# Substitutions in a minibinder against glycine cleavage system H protein

The target is glycine cleavage system H protein from Chlorobium phaeobacteroides.

Target sequence: MNFPDDLRYTSDHEWVKVLDDGKVRVGITDFAQSELGDIVFVETKPVGTVLKQQDIFGTVEAVKTVADLFAPVTGKINAVNDALDAAEIVNSSPYDEGWMIEIIVDDPEQVNALMTVQEYKKTVGE

Starting binder: MRRRPLEERTPLSKVIQLIYDVFEASERNGEPDEETAFRALRIVKEAIRRENDERFYRTVLRFIDRYRDRNVYAEIFYEELRKLR

The predicted pose of the binder on its target:
């Protein structure tokens, strides 16, 4: 499995990529997509939604299961990935094409407090 | 992400599972029988009409489209369901 060094991670298997101007991108890890199996549908809350850390920001529907997605940080949804209509990109490209939302972060310290790749690998047994 | 309990399945999740079960069974010789497959197709059609939601419909068709080149029921389901629009 692949776990990029330049990302931050949550115990709920979301990844966070720091962008410019106080923004982050959010998706689910390679571990999470492998555990869900074939993903058929991704839904997120719309641009402009205010999220507190741990709020549900959306859902993923796979063939055999439905999962809720949790906000890694407090902020406002700035963008939603329009390519998610082809939900299988979350399986094939979880860190690149398969990003889900972009958040304008309220408190940068919440990002700094998220897990490093080394910490996340311990939680998934790698 | 955290998995939902099975009893909280959505209409989409139920329809996708029903379709998948038909396609999986067809890879075993002689299953499901034609009557069972067509019953599933009627259920899917009814769900699409009841939901009356373009994204629901597109998602179901996109899922079936993944199997059309290797599953005869997928081709049948796709052709029958695209007629609903």
């Amino acid at each position: 499995m692949n776990f990029p060094d330049d990302l931050r991670y949550t115990s709920d298997h979301e990844w966070v990529k720091v962008l410019d101007d106080g923004k982050v991108r959010v998706g689910i890890t390679d571990f999470a997509q492998s555990e869900l199996g074939d993903i058929v549908f991704v839904e997120t809350k719309p641009v402009g939604t205010v999220l507190k850390q741990q709020d549900i920001f959306g859902t993923v529907e796979a063939v055999k299961t439905v999962a809720d997605l949790f906000a890694p940080v407090t902020g406002k949804i700035n963008a939603v990935n329009d390519a998610l209509d082809a939900a299988e990109i979350v399986n094939s490209s979880p860190y690149d094409e398969g990003w889900m939302i972009e958040i304008i972060v309220d408190d940068p310290e919440q990002v700094n407090a998220l897990m490093t790749v080394q910490e996340y690998k311990k939680t998934v047994g790698e | 992400m955290r998995r939902r309990p099975l009893e909280e399945r959505t209409p989409l999740s139920k329809v996708i599972q029903l379709i998948y079960d038909v396609f999986e069974a067809s890879e075993r010789n002689g299953e499901p029988d034609e009557e069972t497959a067509f019953r599933a197709l009627r259920i899917v059609k009814e769900a699409i009409r009841r939901e009356n939601d373009e994204r629901f419909y597109r998602t179901v068709l996109r899922f079936i489209d993944r199997y059309r080149d290797r599953n005869v029921y997928a081709e049948i389901f796709y052709e029958e369901l695209r007629k609903l629009r």

All structures and binding outcomes here are computed, and none is measured.

## 1. M1→H/L12→N

Binder loop residue M1 makes backbone hydrogen bonds to target D12 and E14 and rests against A32, L36 and A67. Binder L12, in helix 1, contacts target F41 and E61. How do two more polar side chains fare?

Prediction: The candidate ranks worse, so the starting binder remains the working design. H1 keeps methionine's contacts and adds target H13, but N12 has no steady partner, and binder T10 and S13 lose their bonds to target E61. Losing the leucine is the likelier cause.

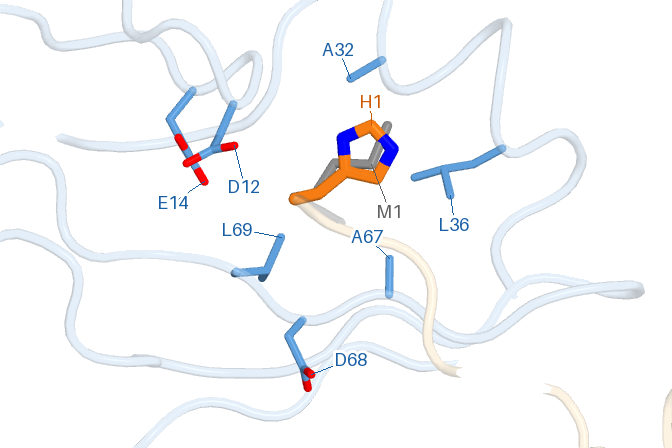
M1→H near target D12, E14, A32, L36 and A67, with the old side chain gray, the new one orange and target residues blue. Each close-up shows one of several predicted models, with close polar atoms joined by dashes; the description keeps to bonds found in a majority of the models.

## 2. M1→D/R62→Y

Binder M1 lies against nonpolar target A32, L36 and A67. In helix 3, R62 bonds to the target's D85 backbone and touches A86. What follows from aspartate and tyrosine here?

Prediction: This pair comes out far behind and is dropped. The model cannot place the binder reliably, so new contacts are unknown. Putting a carboxylate in a nonpolar patch is plausibly costly, though tyrosine may contribute.

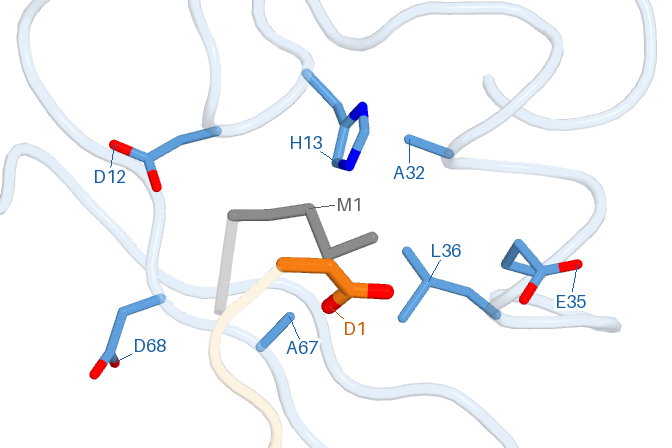
M1→D with target D12, A32, L36 and A67.

## 3. R58→E/R62→K

Both helix 3 arginines engage target D85, R58 by a salt bridge and R62 through that residue's backbone. What if one charge is reversed and the other kept?

Prediction: The candidate ranks worse and is set aside. K62 forms a salt bridge with target D85, while E58 makes no lasting contact, and binder T10 and L12 lose target E61 and F41 respectively. Glutamate probably suits this acidic area poorly.

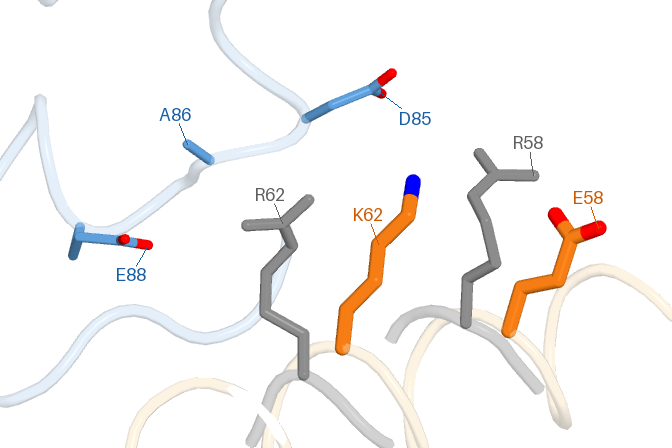
R58→E/R62→K beside target D85, A86 and E88.

## 4. R3→I/T10→S

In the binder's opening loop, R3 forms a salt bridge and a hydrogen bond with target E35, while T10 touches and bonds to target E61. Do isoleucine and serine change the ranking?

Prediction: It stays about level, and neither is kept. I3 rests against target L36 and T65, and S10 preserves the hydrogen bond. The new packing may offset the lost charge pair.

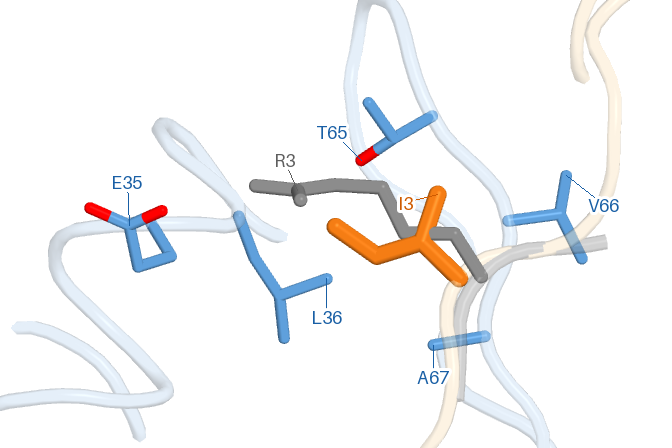
R3→I among target E35, L36 and T65.

## 5. R9→W/Q17→L/F56→R

Binder loop residue R9 only grazes target V63, and Q17 in helix 1 brushes target V63 and K64. F56 in helix 3 has no steady partner. What does replacing all three do?

Prediction: The candidate comes out far ahead and becomes the working design. W9 lies along target K64, T65 and V66, and L17 meets K64. R56 packs against target F41 and forms salt bridges with E43 and E61. Added nonpolar contact and complementary charge both plausibly help, but their shares cannot be separated.

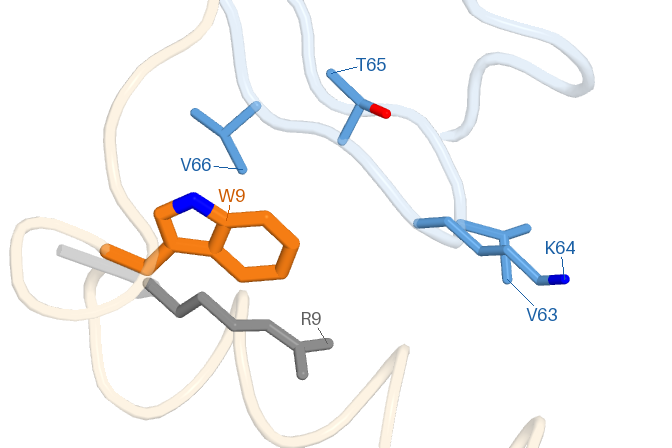
R9→W beside target V63, K64, T65 and V66.

## 6. R2→N/R62→N

Binder loop residue R2 pairs with target D12, bonds to Q54 and the D68 backbone, and contacts F70. Binder R62 bonds to the target's D85 backbone. How do two asparagines compare?

Prediction: They rank about the same, and the arginines stay. N2 retains the backbone bond and target F70, while N62 loses contact. Neither charge appears essential.

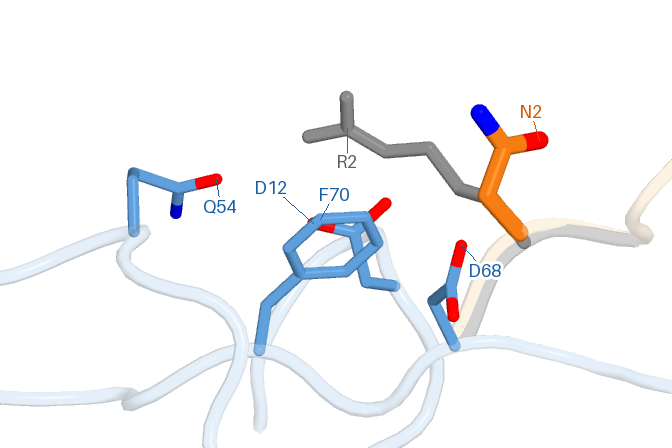
R2→N with target D12, Q54, D68 and F70.

## 7. R3→E/E34→P

Binder R3 now touches and hydrogen-bonds to target T65. Binder E34, in helix 2, has no steady target contact. Where do glutamate and proline leave the design?

Prediction: It falls behind, and the pair is discarded. E3 still touches target T65 without the hydrogen bond, and binder R58 loses its bridge to target D85. P34 makes no contact, but proline lacks a backbone amide hydrogen and may disturb the helix.

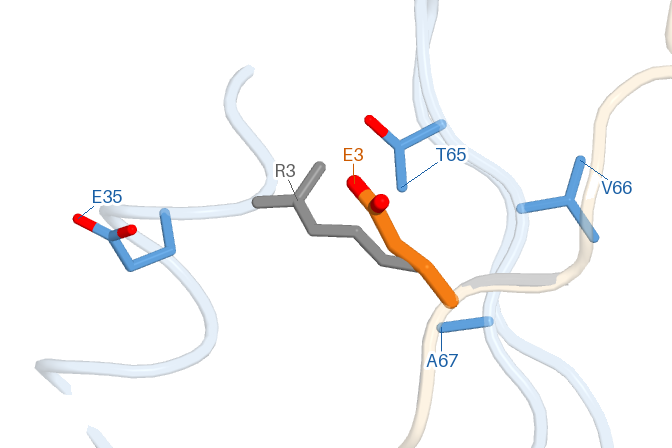
R3→E near target E35, T65 and V66.

## 8. R3→E/S13→A

Binder R3 bonds to target T65, and S13 in helix 1 bonds to target E61. What happens when the same glutamate comes with alanine at 13?

Prediction: The candidate ranks slightly better and becomes the working design. E3 stays against target T65, A13 skims target E61 and V66, and binder R62 gains target A86. Alanine's preference for helices may help. The result also points to proline as the likelier problem in candidate 7.

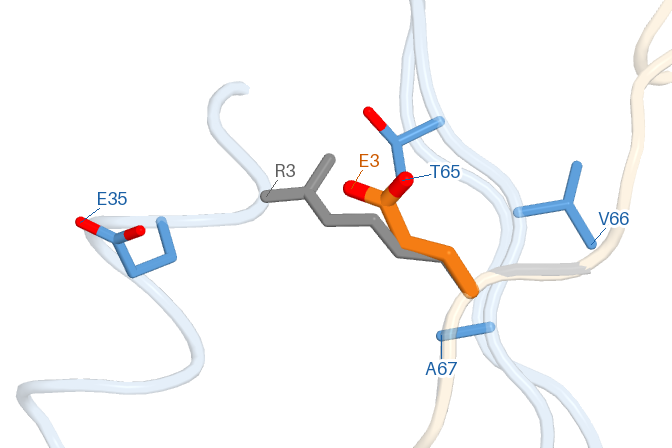
R3→E alongside target E35, T65, V66 and A67.

## 9. D21→L/E51→A

Neither binder D21 in helix 1 nor loop residue E51 steadily contacts the target. Does removing their charges matter?

Prediction: The ranking hardly moves, and the working design stands. Neither new residue engages the target. Gains at binder M1 and R4 may balance packing lost at I16 and L17.

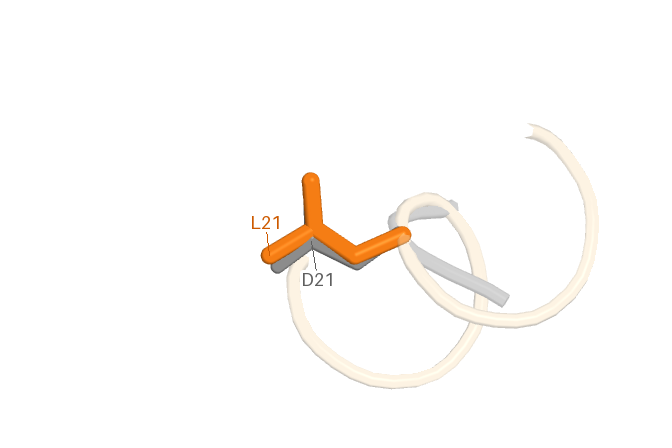
D21→L, with no target residue close enough to draw.

## 10. P32→V/F38→Y

Binder P32 in a loop and F38 in helix 2 both lack steady target partners. What do valine and tyrosine bring?

Prediction: The result is roughly a tie, so neither is adopted. Both remain out of contact, and some helix 3 packing is lost without evident cost.

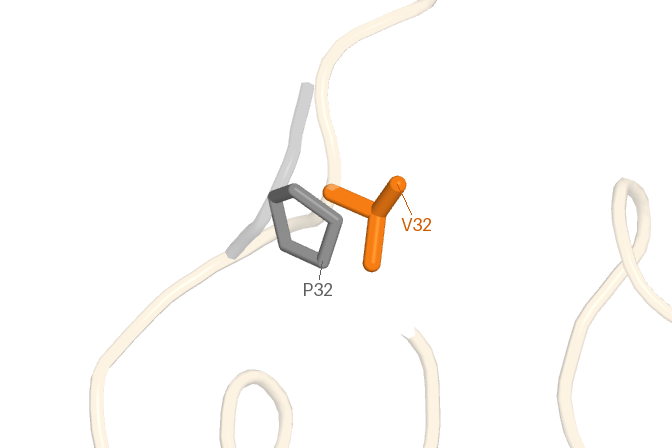
P32→V, with no target residue nearby.

## 11. S26→L/R66→K

Binder S26 in helix 1 has no steady contact, while R66 in helix 3 only brushes target D38, I39 and V40. How do leucine and lysine fare?

Prediction: They come out behind and are dropped. L26 finds no partner, K66 grazes target D38, and binder R2, I16 and R62 lose some packing. Contacts at the substituted positions do not explain the decline.

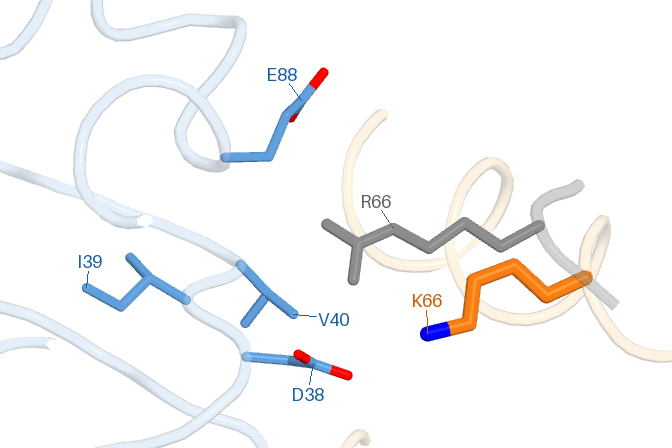
R66→K near target D38, I39, V40 and E88.

## 12. P32→V/R39→E/Y78→W

Binder P32 in a loop, R39 in helix 2 and Y78 in helix 4 make no steady target contacts. Does changing them together register?

Prediction: The candidate ranks worse and is not kept. The new residues stay off the target, yet binder I16 loses target V40 and V63, and R58 loses target D85. An indirect effect on the fold is possible.

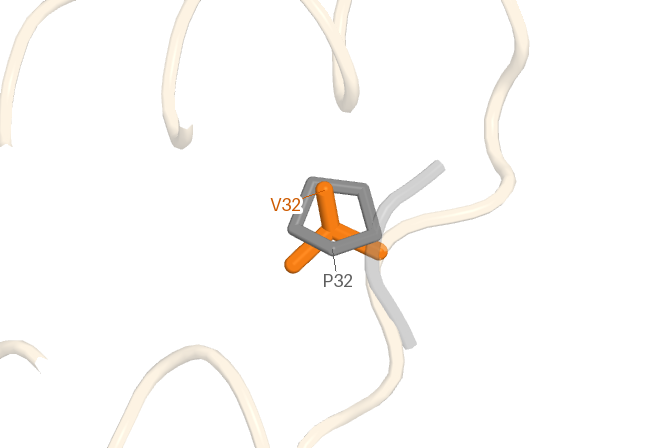
P32→V, with no target residue in drawing range.

## 13. R58→S/R66→K

Binder R58 forms a salt bridge with target D85, and R66 lightly touches target D38, I39 and V40. What comes of serine and lysine?

Prediction: The ranking is about unchanged, and the working design stays. Neither new residue holds a contact, so the bridge seems dispensable. That suggests candidate 3 suffered from more than losing it, and casts suspicion on S26→L in candidate 11.

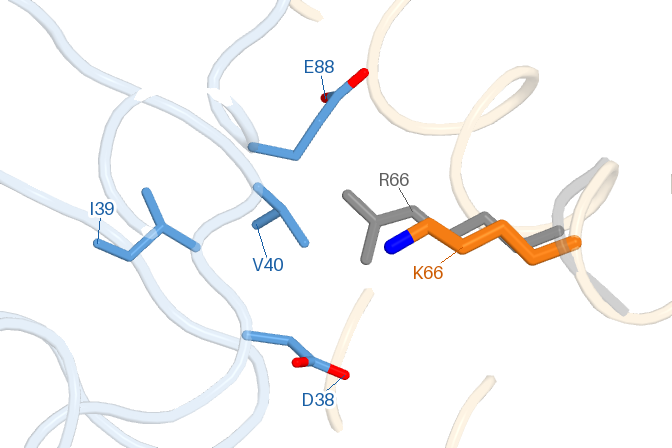
R66→K beside target D38, I39, V40 and E88.

## 14. A13→E/R58→F

Binder A13 skims target E61 and V66, while R58 pairs with target D85. How do an acid and an aromatic ring compare?

Prediction: They finish about even and are not carried forward. E13 packs against target E61 and V66, perhaps offsetting repulsion from E61. F58 has no steady partner.

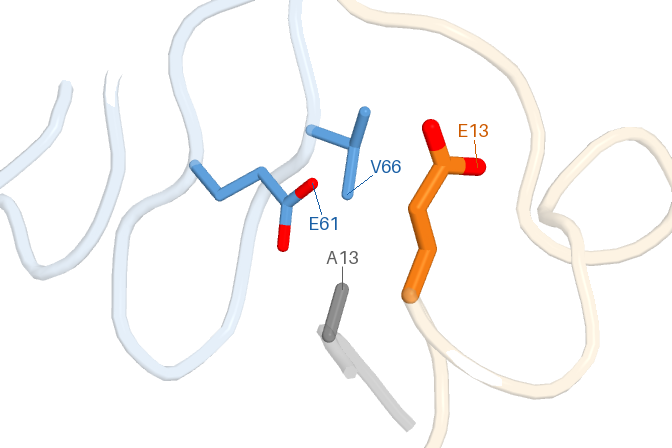
A13→E with target E61 and V66.

## 15. A13→S/R56→F

Binder A13 has only glancing contacts, whereas R56 lies against target F41 and pairs with E43. What does restoring both starting residues do?

Prediction: The candidate comes out behind, so A13 and R56 stay. S13 regains its bond to target E61, but F56 makes no steady contact. Losing arginine beside the target's acids is the likelier cost, though it is not tested alone.

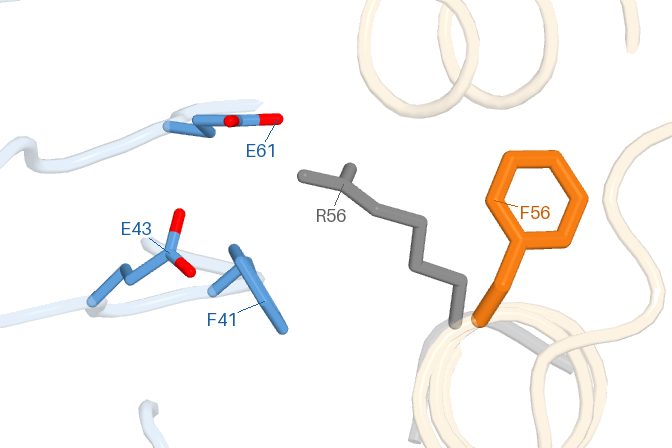
R56→F near target F41, E43 and E61.

## 16. A25→E/D53→S

Binder A25 in helix 1 and loop residue D53 have no steady target contacts. What if one gains a negative charge and the other loses it?

Prediction: The candidate ranks better and becomes the working design. Neither new residue engages the target, but binder A13 settles against target E61 and Y20 bonds to target K64. Binder D53 approaches target E43 in candidates 6, 10 and 14, so removing it may ease repulsion, though the cause is uncertain.

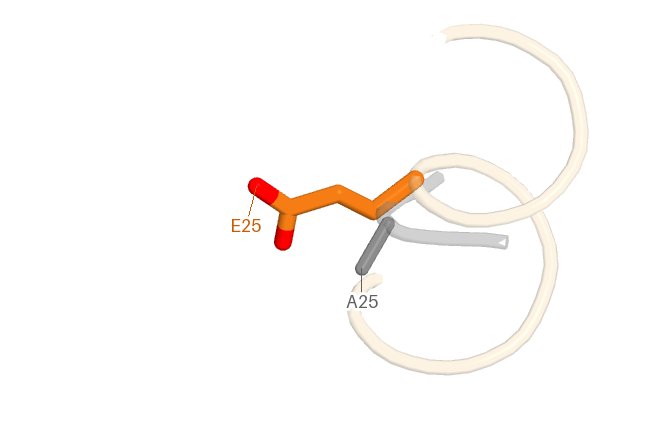
A25→E, with no target residue near enough to show.

## What this target wants from a binder

Candidate 16 is the overall best, far ahead of the start in the prediction and with a confidently modelled interface. It carries R3→E/R9→W/S13→A/Q17→L/A25→E/D53→S/F56→R.

Final binder: MRERPLEEWTPLAKVILLIYDVFEESERNGEPDEETAFRALRIVKEAIRRENSERRYRTVLRFIDRYRDRNVYAEIFYEELRKLR

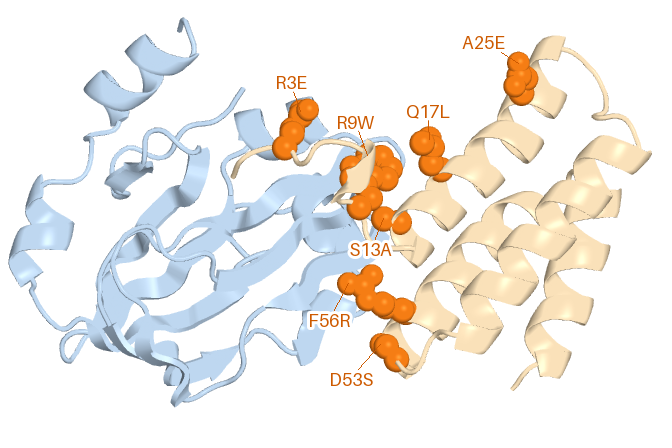
The final complex, with the target pale blue, the binder pale orange and side chains that differ from the start as orange spheres.

The predictions favor an opening loop in which binder M1, R2 and R4 pair backbone to backbone with target D12, D68 and V66. Methionine at position 1 fits the target's nonpolar A32, L36 and A67, and a broad aromatic side chain at 9 covers target K64 to V66.

In helix 1, they favor nonpolar or aromatic residues at 16, 17 and 20, facing target V40, V63 and K64. Leucine is worth retaining at 12, although it has no steady contact in the final model. In helix 3, binder R55, T59 and F63 cover target V40 and F41, while arginine at 56 complements target E43 and E61. The arginines at 58, 62 and 66 appear more replaceable.

The predictions argue against acids at binder positions 1 and 58, proline in helix 2 and the loss of R56, although each warning rests on substitutions made in combination.